Engineer: The target is a putative PIN-family toxin component of a toxin-antitoxin system from an unclassified Treponema: MPSLNRDPTNRRSKVSYTRPGVLVVIDTNIVVSSLLFRGRASFAHRLWVEGQFDLAFSDAVLDEYRQVLGYPKFGRSGSDVEYLVSQELTPFGRTFKTRLPVGAWIPEDPDDDKFIALALAAKSDFLVSGGAHILDRRHELPCSVRSLAEFLELFELSGSFG

The starting binder is a nanobody, numbered sequentially along its chain: EVQLQASGGGFVQPGGSLRLSCAASGATSSKYDVGWFRQAPGKEREFVSAIINSERGFHYYADSVKGRFTISRDNSKNTVYLQMNSLRAEDTATYYCAWALSIFTSPEEGYWGQGTQVTVSS

Predicted structure:
């Protein structure tokens, strides 16, 4: 992919977009995989850097991203984690205020409720999750949930917002 | 239990138009991807068009129908529509509507209507 006149402070590059304005919440495991490892998840990272979709954040979700990126097993310094968040995440999205629900949606893992709360507050188009507890309940949830594979498949097809 | 009823098919001359409807009972369309597939005799079922369940929706079209067909939905009526313009003989098929949680990945796990016949012939 050719890189054109990229300004690190500019959310949008000069490359052509196929789906501008799509707003997505991504669970922590997928964000970590996208930023730290090679494989299918790193394709999601490329898509948001290229402006194919925008990220949605909340303070609670960003705090979890920082915490998990900083786990000793990943071998990242605090300054490395700060760089990843400030340069590879926050420039590509918007932060929304949320009120965290108490055990409202994912009783098996209430820490996941913050992602659903964010999706509602942001009116995101998708919540992308690898979590079995979220995926198993998606027909009950008030937001549109996709696995990573399902989400990436959407970019194989030419689509438009209606 | 979800039931889908497709209608609006018929016989039409090349260049004509038809509007297909797919009404659902037993569930709300806001939780599902919705789409149209078609199958001509002796051929595999093929994708025509879909709306992806999202806040604003994505609309997808097979290359063979882009610019001629328009998909839409009315969630208050649990109905999805396919407006078909500039019809051609190769559009002759039984048209099926489907509702699925992931219509491109697992369409077979979704709900399917009986189908409605579209015949384009001079």
């Amino acid at each position: 992919m050719p890189s054109l006149n990229r300004d690190p402070t500019n959310r949008r590059s000069k490359v052509s977009y196929t789906r501008p304005g799509v707003l997505v919440v991504i669970d922590t495991n997928i964000v970590v995989s996208s930023l730290l490892f090679r494989g299918r998840a790193s394709f999601a990272h490329r898509l948001w850097v290229e402006g194919q979709f925008d990220l949605a954040f909340s303070d609670a979700v960003l705090d979890e991203y920082r915490q998990v990126l900083g786990y000793p097993k990943f071998g990242r310094s605090g300054s490395d984690v700060e760089y990843l968040v400030s340069q590879e995440l926050t420039p590509f999205g918007r932060t929304f205020k949320t009120r965290l629900p108490v055990g409202a949606w994912i009783p098996e893992d209430p820490d996941d409720d913050k992602f659903i709360a964010l999706a509602l507050a942001a009116k995101s188009d998708f919540l992308v999750s690898g979590g079995a507890h979220i995926l198993d309940r998606r027909h009950e949830l008030p937001c549109s949930v996709r696995s990573l594979a399902e989400f990436l498949e959407l970019f194989e097809l030419s689509g438009s917002f209606g | 239990e979800v039931q889908l009823q497709a209608s609006g098919g018929g016989f039409v001359q090349p260049g004509g138009s038809l509007r297909l409807s797919c009404a659902a009972s037993g569930a709300t369309s806001s939780k599902y991807d919705v789409g149209w597939f078609r199958q001509a005799p002796g051929k595999e079922r093929e994708f025509v068009s879909a709306i992806i369940n999202s806040e604003r929706g994505f609309h997808y079209y097979a290359d063979s129908v882009k610019g001629r067909f328009t998909i839409s939905r009315d969630n208050s009526k649990n109905t999805v529509y396919l407006q078909m313009n500039s019809l051609r003989a190769e559009d002759t098929a039984t048209y099926y509507c489907a509702w699925a949680l992931s219509i491109f990945t697992s369409p077979e796990e979704g709900y399917w209507g009986q189908g409605t016949q579209v015949t384009v012939s001079s």

How does it sit?

Analyst: Every structure and outcome here is a computed prediction, not a measurement. The binder's CDR2 lies across the target's Val22, Asp125, Phe126 and Leu154, with backbone hydrogen bonds to the target's C-terminal tail. CDR3 rests against the helix carrying Glu150 and Glu153. Two salt bridges join binder Asp33 to target Arg146 and binder Arg56 to target Asp125.

Engineer: The first trial is N53D/L101W/S102D. The binder's Asn53 makes backbone hydrogen bonds to target Ser144 and Arg146, Leu101 touches His139 and bonds to Arg146, and Ser102 meets Glu150. Does this improve predicted binding?

Analyst: No, it makes it far worse, and no reliable pose emerges. Asp102 may repel the target's Glu150, and tryptophan may crowd His139, but the three changes can't be separated.

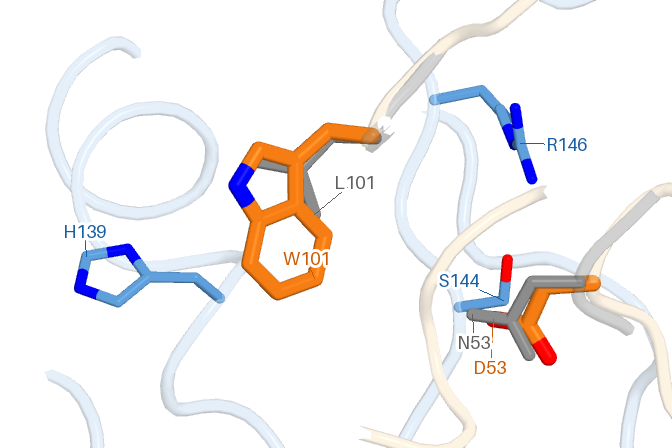
N53D and L101W on the earlier pose near target His139, Ser144 and Arg146, with old side chains gray, new ones orange and target residues blue. The close-ups each come from a single predicted structure, whose polar contacts are dashed; the text counts only contacts that most of the models share.

Engineer: Next is I52T/R56D. Binder Ile52 sits against target Phe126 and Leu154, while Arg56 bonds to Gly21's backbone and pairs with Asp125. Is my colleague right to expect weaker binding?

Analyst: Yes, far weaker, with no dependable placement predicted. Asp56 would face the target's Asp125 with like charge, and threonine offers less hydrophobic surface. Either could be responsible.

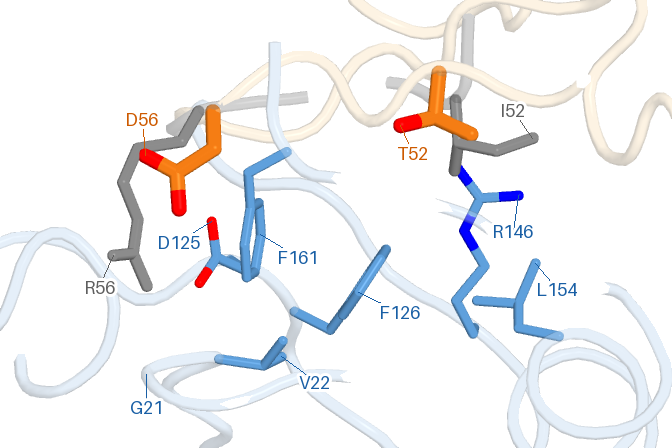
R56D and I52T on the earlier pose, with target Gly21, Asp125, Phe126 and Leu154.

Engineer: Binder Gly57 bonds backbone to backbone with target Gly162, Phe58 covers Val22, Phe126 and Phe161, and Thr105 touches Glu150 and bonds to Glu153. Is predicted binding enhanced by G57A/F58N/T105M?

Analyst: No, greatly diminished, and the pose becomes uncertain. Polar asparagine seems a poor partner for that hydrophobic patch, though the other changes may contribute.

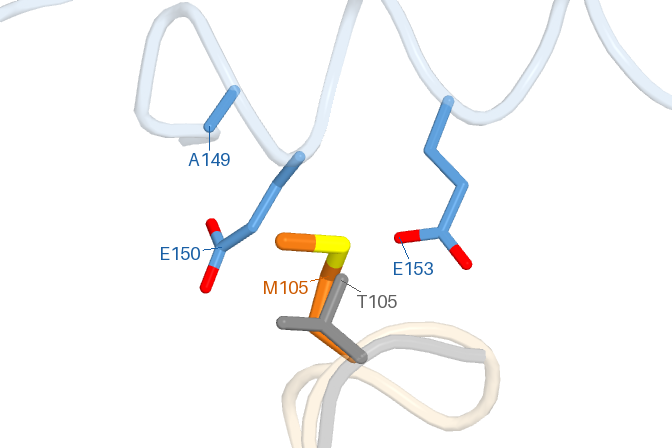
T105M on the earlier pose, beside target Glu150 and Glu153.

Engineer: Binder Asn53, in CDR2, holds target Ser144 and Arg146 through backbone bonds. Would N53Y alone leave the model binding any differently?

Analyst: Yes, it is predicted to bind far more strongly. Tyr53 keeps both bonds and adds packing against the target's Cys143 and Ser144. The ring probably covers loop surface that asparagine leaves open, outweighing the loss of binder Thr105's bond to Glu153. This becomes the working design.

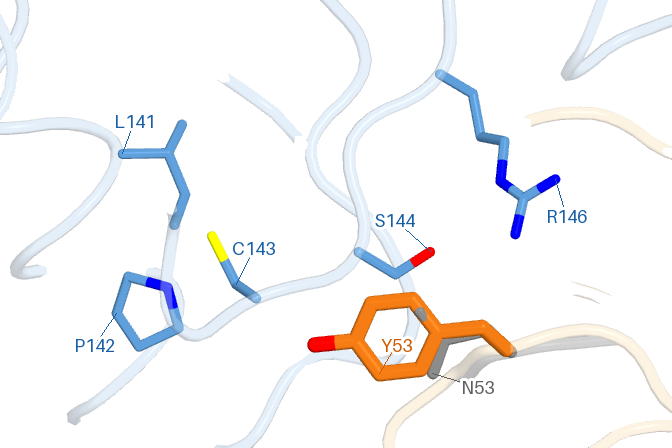
N53Y beside target Cys143, Ser144 and Arg146.

Engineer: Binder Ile52 rests on target Phe126 and Leu154, and Thr105 now touches just Glu150. Is I52T/T105R a predicted gain in affinity?

Analyst: No, predicted affinity drops sharply and the placement is unreliable. Arginine might seem suited to the target's acidic helix, but the pair fails. I52T appears in two failures now, which casts suspicion on it without isolating it.

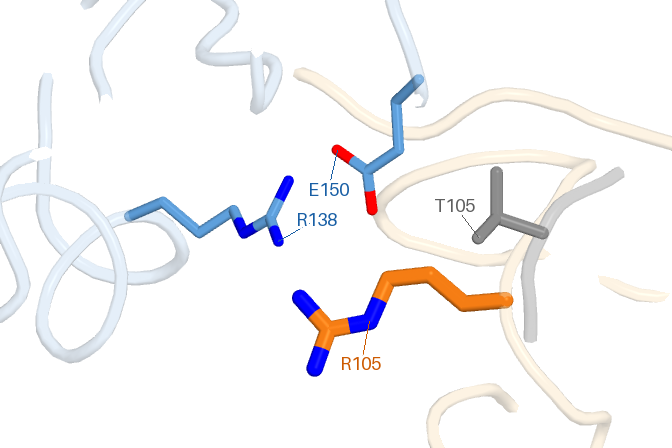
T105R with target Arg138 and Glu150.

Engineer: Give me a call on F58L/S102P: keep, cut, or indifferent? Binder Phe58 contacts target Val22, Asp125, Phe126 and Phe161, and Ser102 contacts Glu150.

Analyst: Keep; predicted binding improves, so both join the working design. Leu58 lies against the target's Gly159, Ser160 and Phe161, and Pro102 still meets Glu150. Binder Tyr32 gains contact with His139, Arg56 makes a backbone bond to Asp125, and Leu101 reaches Arg138 while losing its bond to Arg146. Leucine stays hydrophobic and proline may stiffen CDR3, but neither earns the credit alone.

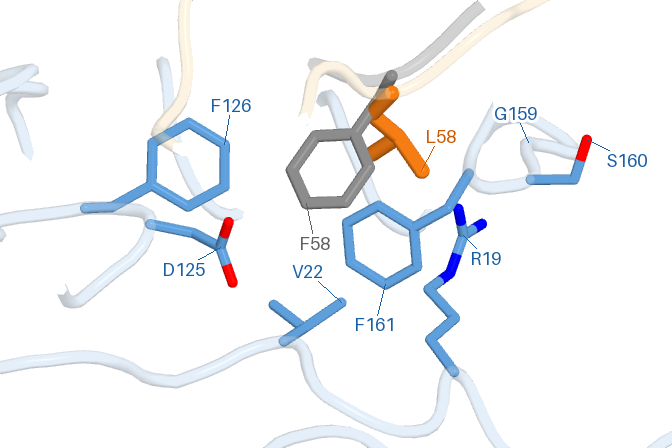
F58L among target Val22, Phe126, Gly159, Ser160 and Phe161.

Engineer: Binder Tyr53 lies on target Cys143 and Ser144, Glu55 on Lys123 and Asp125, and Pro102 on Glu150. Does Y53Q/E55W/P102N improve predicted binding?

Analyst: No, it is far worse than the working design, with no settled pose. Losing the tyrosine ring is a plausible cause, although added bulk at 55 or a looser CDR3 could also matter.

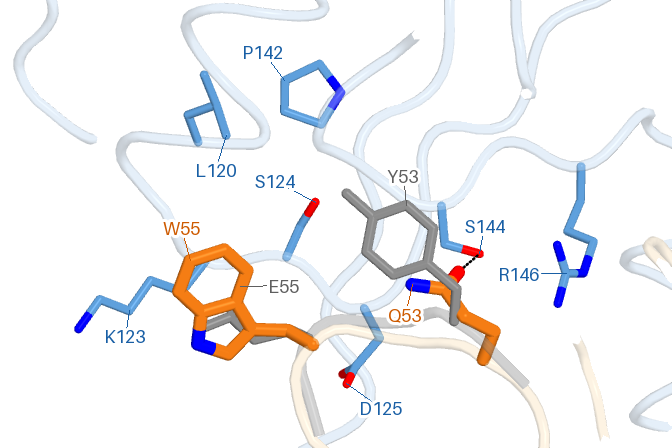
Y53Q and E55W near target Lys123, Asp125, Ser144 and Arg146.

Engineer: D33R/P102S changes the binder's salt-bridge partner for target Arg146 and its proline against Glu150. My colleague expects poorer binding. Do you?

Analyst: Yes, the prediction is much poorer and gives no trustworthy pose. Serine at 102 is tolerated in earlier designs, so I suspect Arg33, which would put a positive charge against the target's arginine.

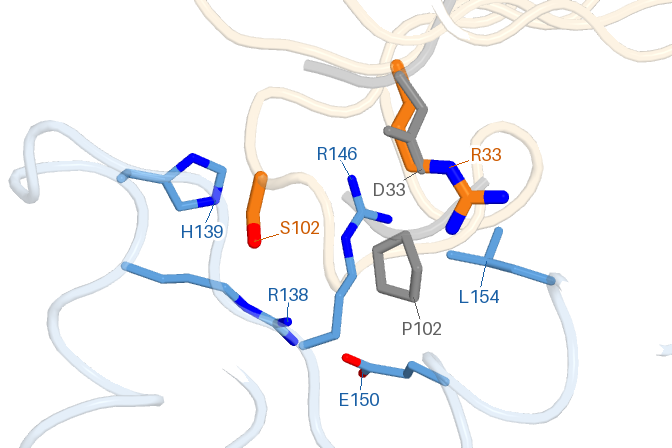
P102S and D33R on the earlier pose, with target Arg146 and Glu150.

Engineer: Binder Tyr53 covers target Cys143 and Ser144, while Pro107 in CDR3 has no consistent target contact. Is modelled binding enhanced by Y53I/P107F?

Analyst: No, it is heavily diminished, and the binder has no clear position. Branched isoleucine may fit the target loop less well than a flat ring, or removing the proline may reshape CDR3.

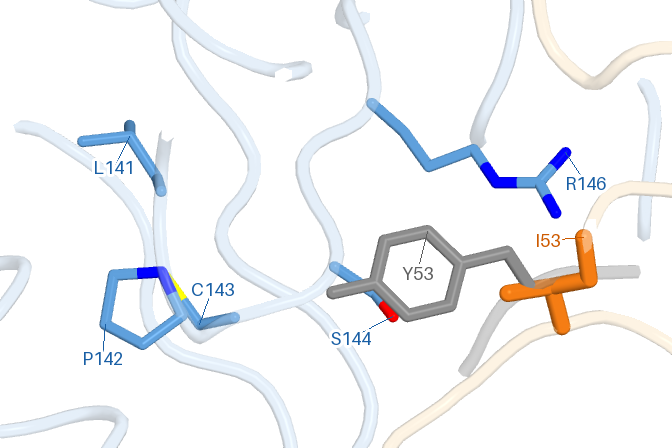
Y53I beside target Cys143, Ser144 and Arg146.

Engineer: Would D33S alone make a predicted difference? Binder Asp33, in CDR1, pairs with target Arg146.

Analyst: Yes, predicted binding is far weaker, with no reliable pose. Serine is small and polar but uncharged, so this single change suggests that the salt bridge is a real anchor of the modelled interface.

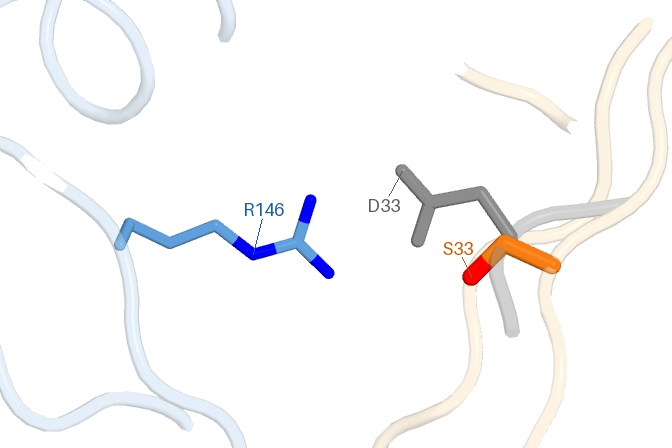
D33S on the earlier pose, opposite target Arg146.

Engineer: Binder Glu55 touches target Lys123 and Asp125. Phe104 contacts Glu153, Leu154 and Leu157, and Thr105 meets Glu150 and again bonds to Glu153. Is E55Q/F104I/T105P a predicted gain in affinity?

Analyst: Yes, predicted affinity improves, and the working design takes all three. Gln55 only grazes the target around Lys123, Ile104 rests on Glu153 and Leu157, and Pro105 on Glu153. Binder Lys31 gains a bond to His139's backbone, Phe47 reaches Leu157 and Leu58 reaches Asp125. Meanwhile Ser54 leaves Phe126, Tyr60 leaves Ser158, and Arg56 loses its backbone bond to Asp125. Removing a negative charge near Asp125 may help, as may a stiffer CDR3, but the contributions are unresolved.

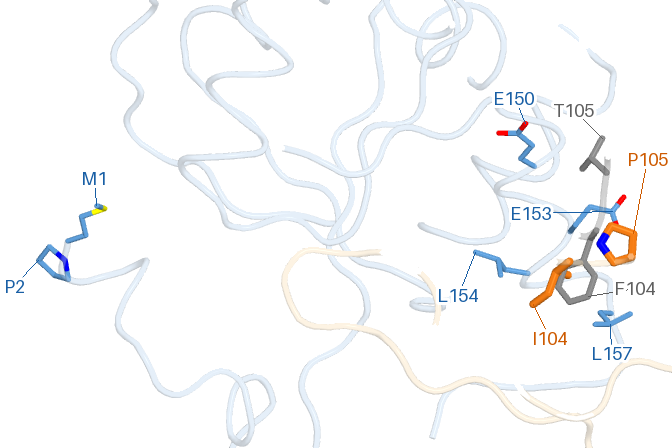
F104I and T105P along target Glu150, Glu153, Leu154 and Leu157.

Engineer: Keep, cut, or indifferent on S54H/L101I/P102R? Binder Ser54 sits against target Asp125, Leu101 against Arg138 and His139, and Pro102 against Glu150.

Analyst: Cut; predicted binding worsens greatly and the pose is unresolved. Histidine and arginine may be too large for these positions, despite the acidic target residues nearby. The earlier contacts don't single out a cause.

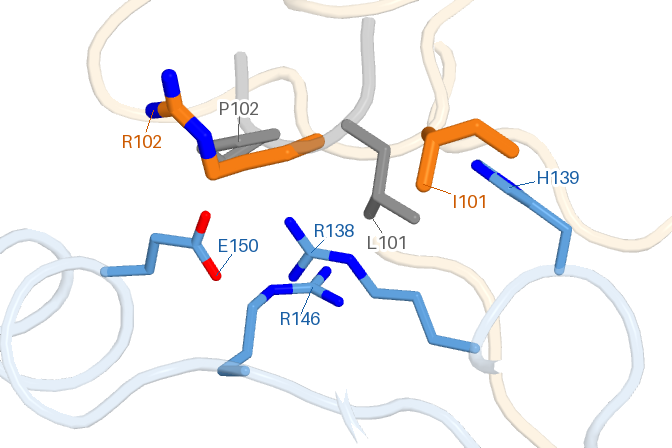
P102R and L101I near target Arg138, His139, Arg146 and Glu150.

Engineer: Binder Tyr32 touches target His139, Asp33 pairs with Arg146, and Leu58 now covers Val22, Asp125, Phe126 and Phe161. Does Y32K/D33N/L58Y improve predicted binding?

Analyst: No, it is far worse, with no convincing placement. Asparagine keeps aspartate's shape but not its charge, which could be enough, given D33S. That leaves the other two changes hard to judge.

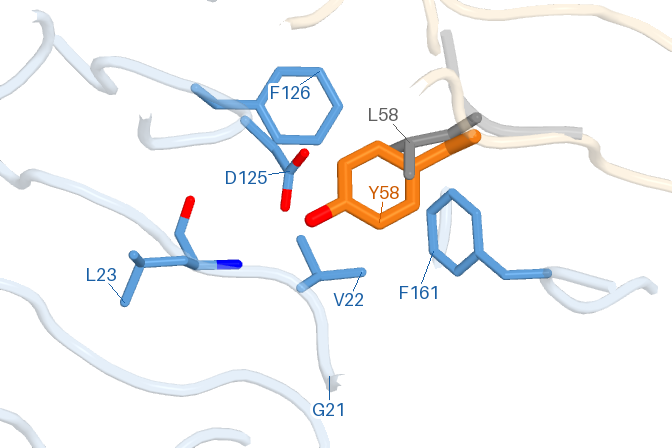
L58Y on the earlier pose, among target Val22, Asp125, Phe126 and Phe161.

Engineer: My colleague expects I52R to bind more poorly than the working design, where binder Ile52 contacts target Phe126 and Leu154. Your opinion?

Analyst: The prediction agrees, by a wide margin, and offers no stable pose. A long, charged side chain probably cannot settle against those hydrophobic residues, especially with the target's Arg146 nearby.

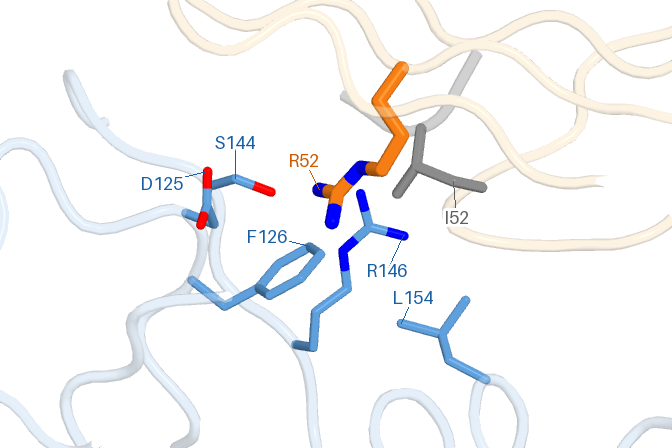
I52R on the earlier pose, with target Phe126, Arg146 and Leu154.

Engineer: Is predicted binding enhanced by I52N/I104T? Binder Ile52 meets target Phe126 and Leu154, and Ile104 meets Glu153 and Leu157.

Analyst: No, it is strongly diminished, and the pose is again doubtful. Both changes put polar groups against target leucines. Every replacement tried at 52 is more polar than isoleucine, consistent with a need for hydrophobic packing there.

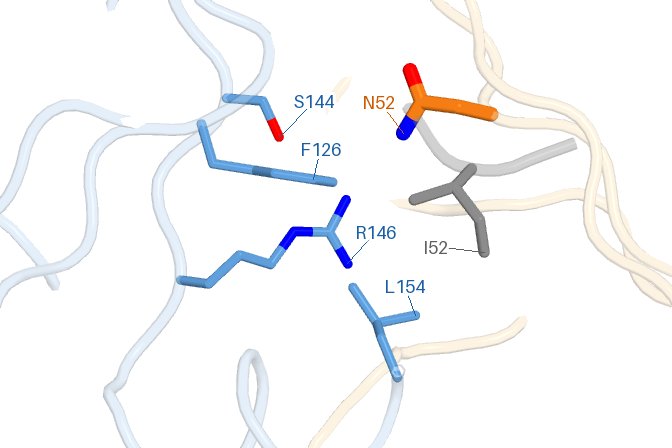
I52N on the earlier pose, near target Phe126 and Leu154.

Engineer: Would I104V alter predicted binding? Binder Ile104 lies on target Glu153 and Leu157.

Analyst: No, it is essentially the same. Val104 contacts the target's Leu154 and Leu157, while binder Phe47 loses touch with Leu157. A slightly smaller hydrophobic residue apparently serves about as well. The working design keeps isoleucine.

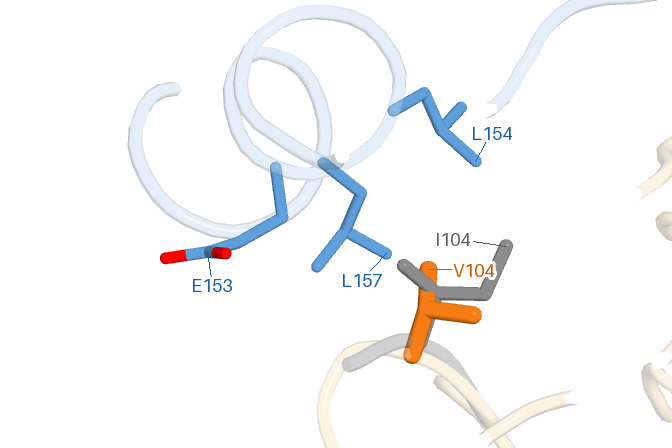
I104V beside target Glu153, Leu154 and Leu157.

Engineer: Which design comes out best overall?

Analyst: The one carrying N53Y/E55Q/F58L/S102P/F104I/T105P, predicted to bind far better than the start and with a confidently modelled interface: EVQLQASGGGFVQPGGSLRLSCAASGATSSKYDVGWFRQAPGKEREFVSAIIYSQRGLHYYADSVKGRFTISRDNSKNTVYLQMNSLRAEDTATYYCAWALPIIPSPEEGYWGQGTQVTVSS

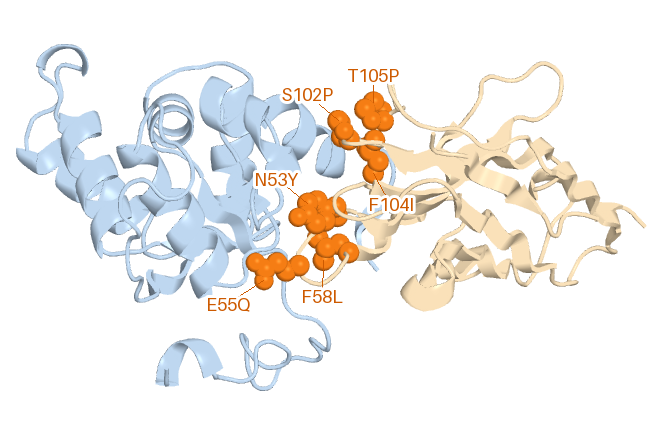
The whole final complex, with the target pale blue, the binder pale orange and the side chains that differ from the start as orange spheres.

Engineer: So what does this target want from a binder?

Analyst: The predictions favor aspartate at binder position 33 for target Arg146, hydrophobic isoleucine at 52 for Phe126 and Leu154, and tyrosine at 53 over Cys143 and Ser144. Single changes support each of those.

With less direct evidence, they favor Arg56 opposite target Asp125, leucine at 58 on the Val22, Phe126 and Phe161 patch, neutral glutamine at 55, and prolines at 102 and 105 against the acidic helix. Position 104 takes isoleucine or valine beside Leu157. The binder's His59, Tyr60, Tyr61, Asp63 and Lys66 also hydrogen-bond to the target's tail in the final model, though no trial tests them.

The things to avoid are removing the negative charge at 33, putting polar or charged residues on the hydrophobic patches, and setting like charges face to face. An opposite charge is no guarantee either, since both variants with arginine near target Glu150 are predicted to bind far worse, albeit alongside other changes.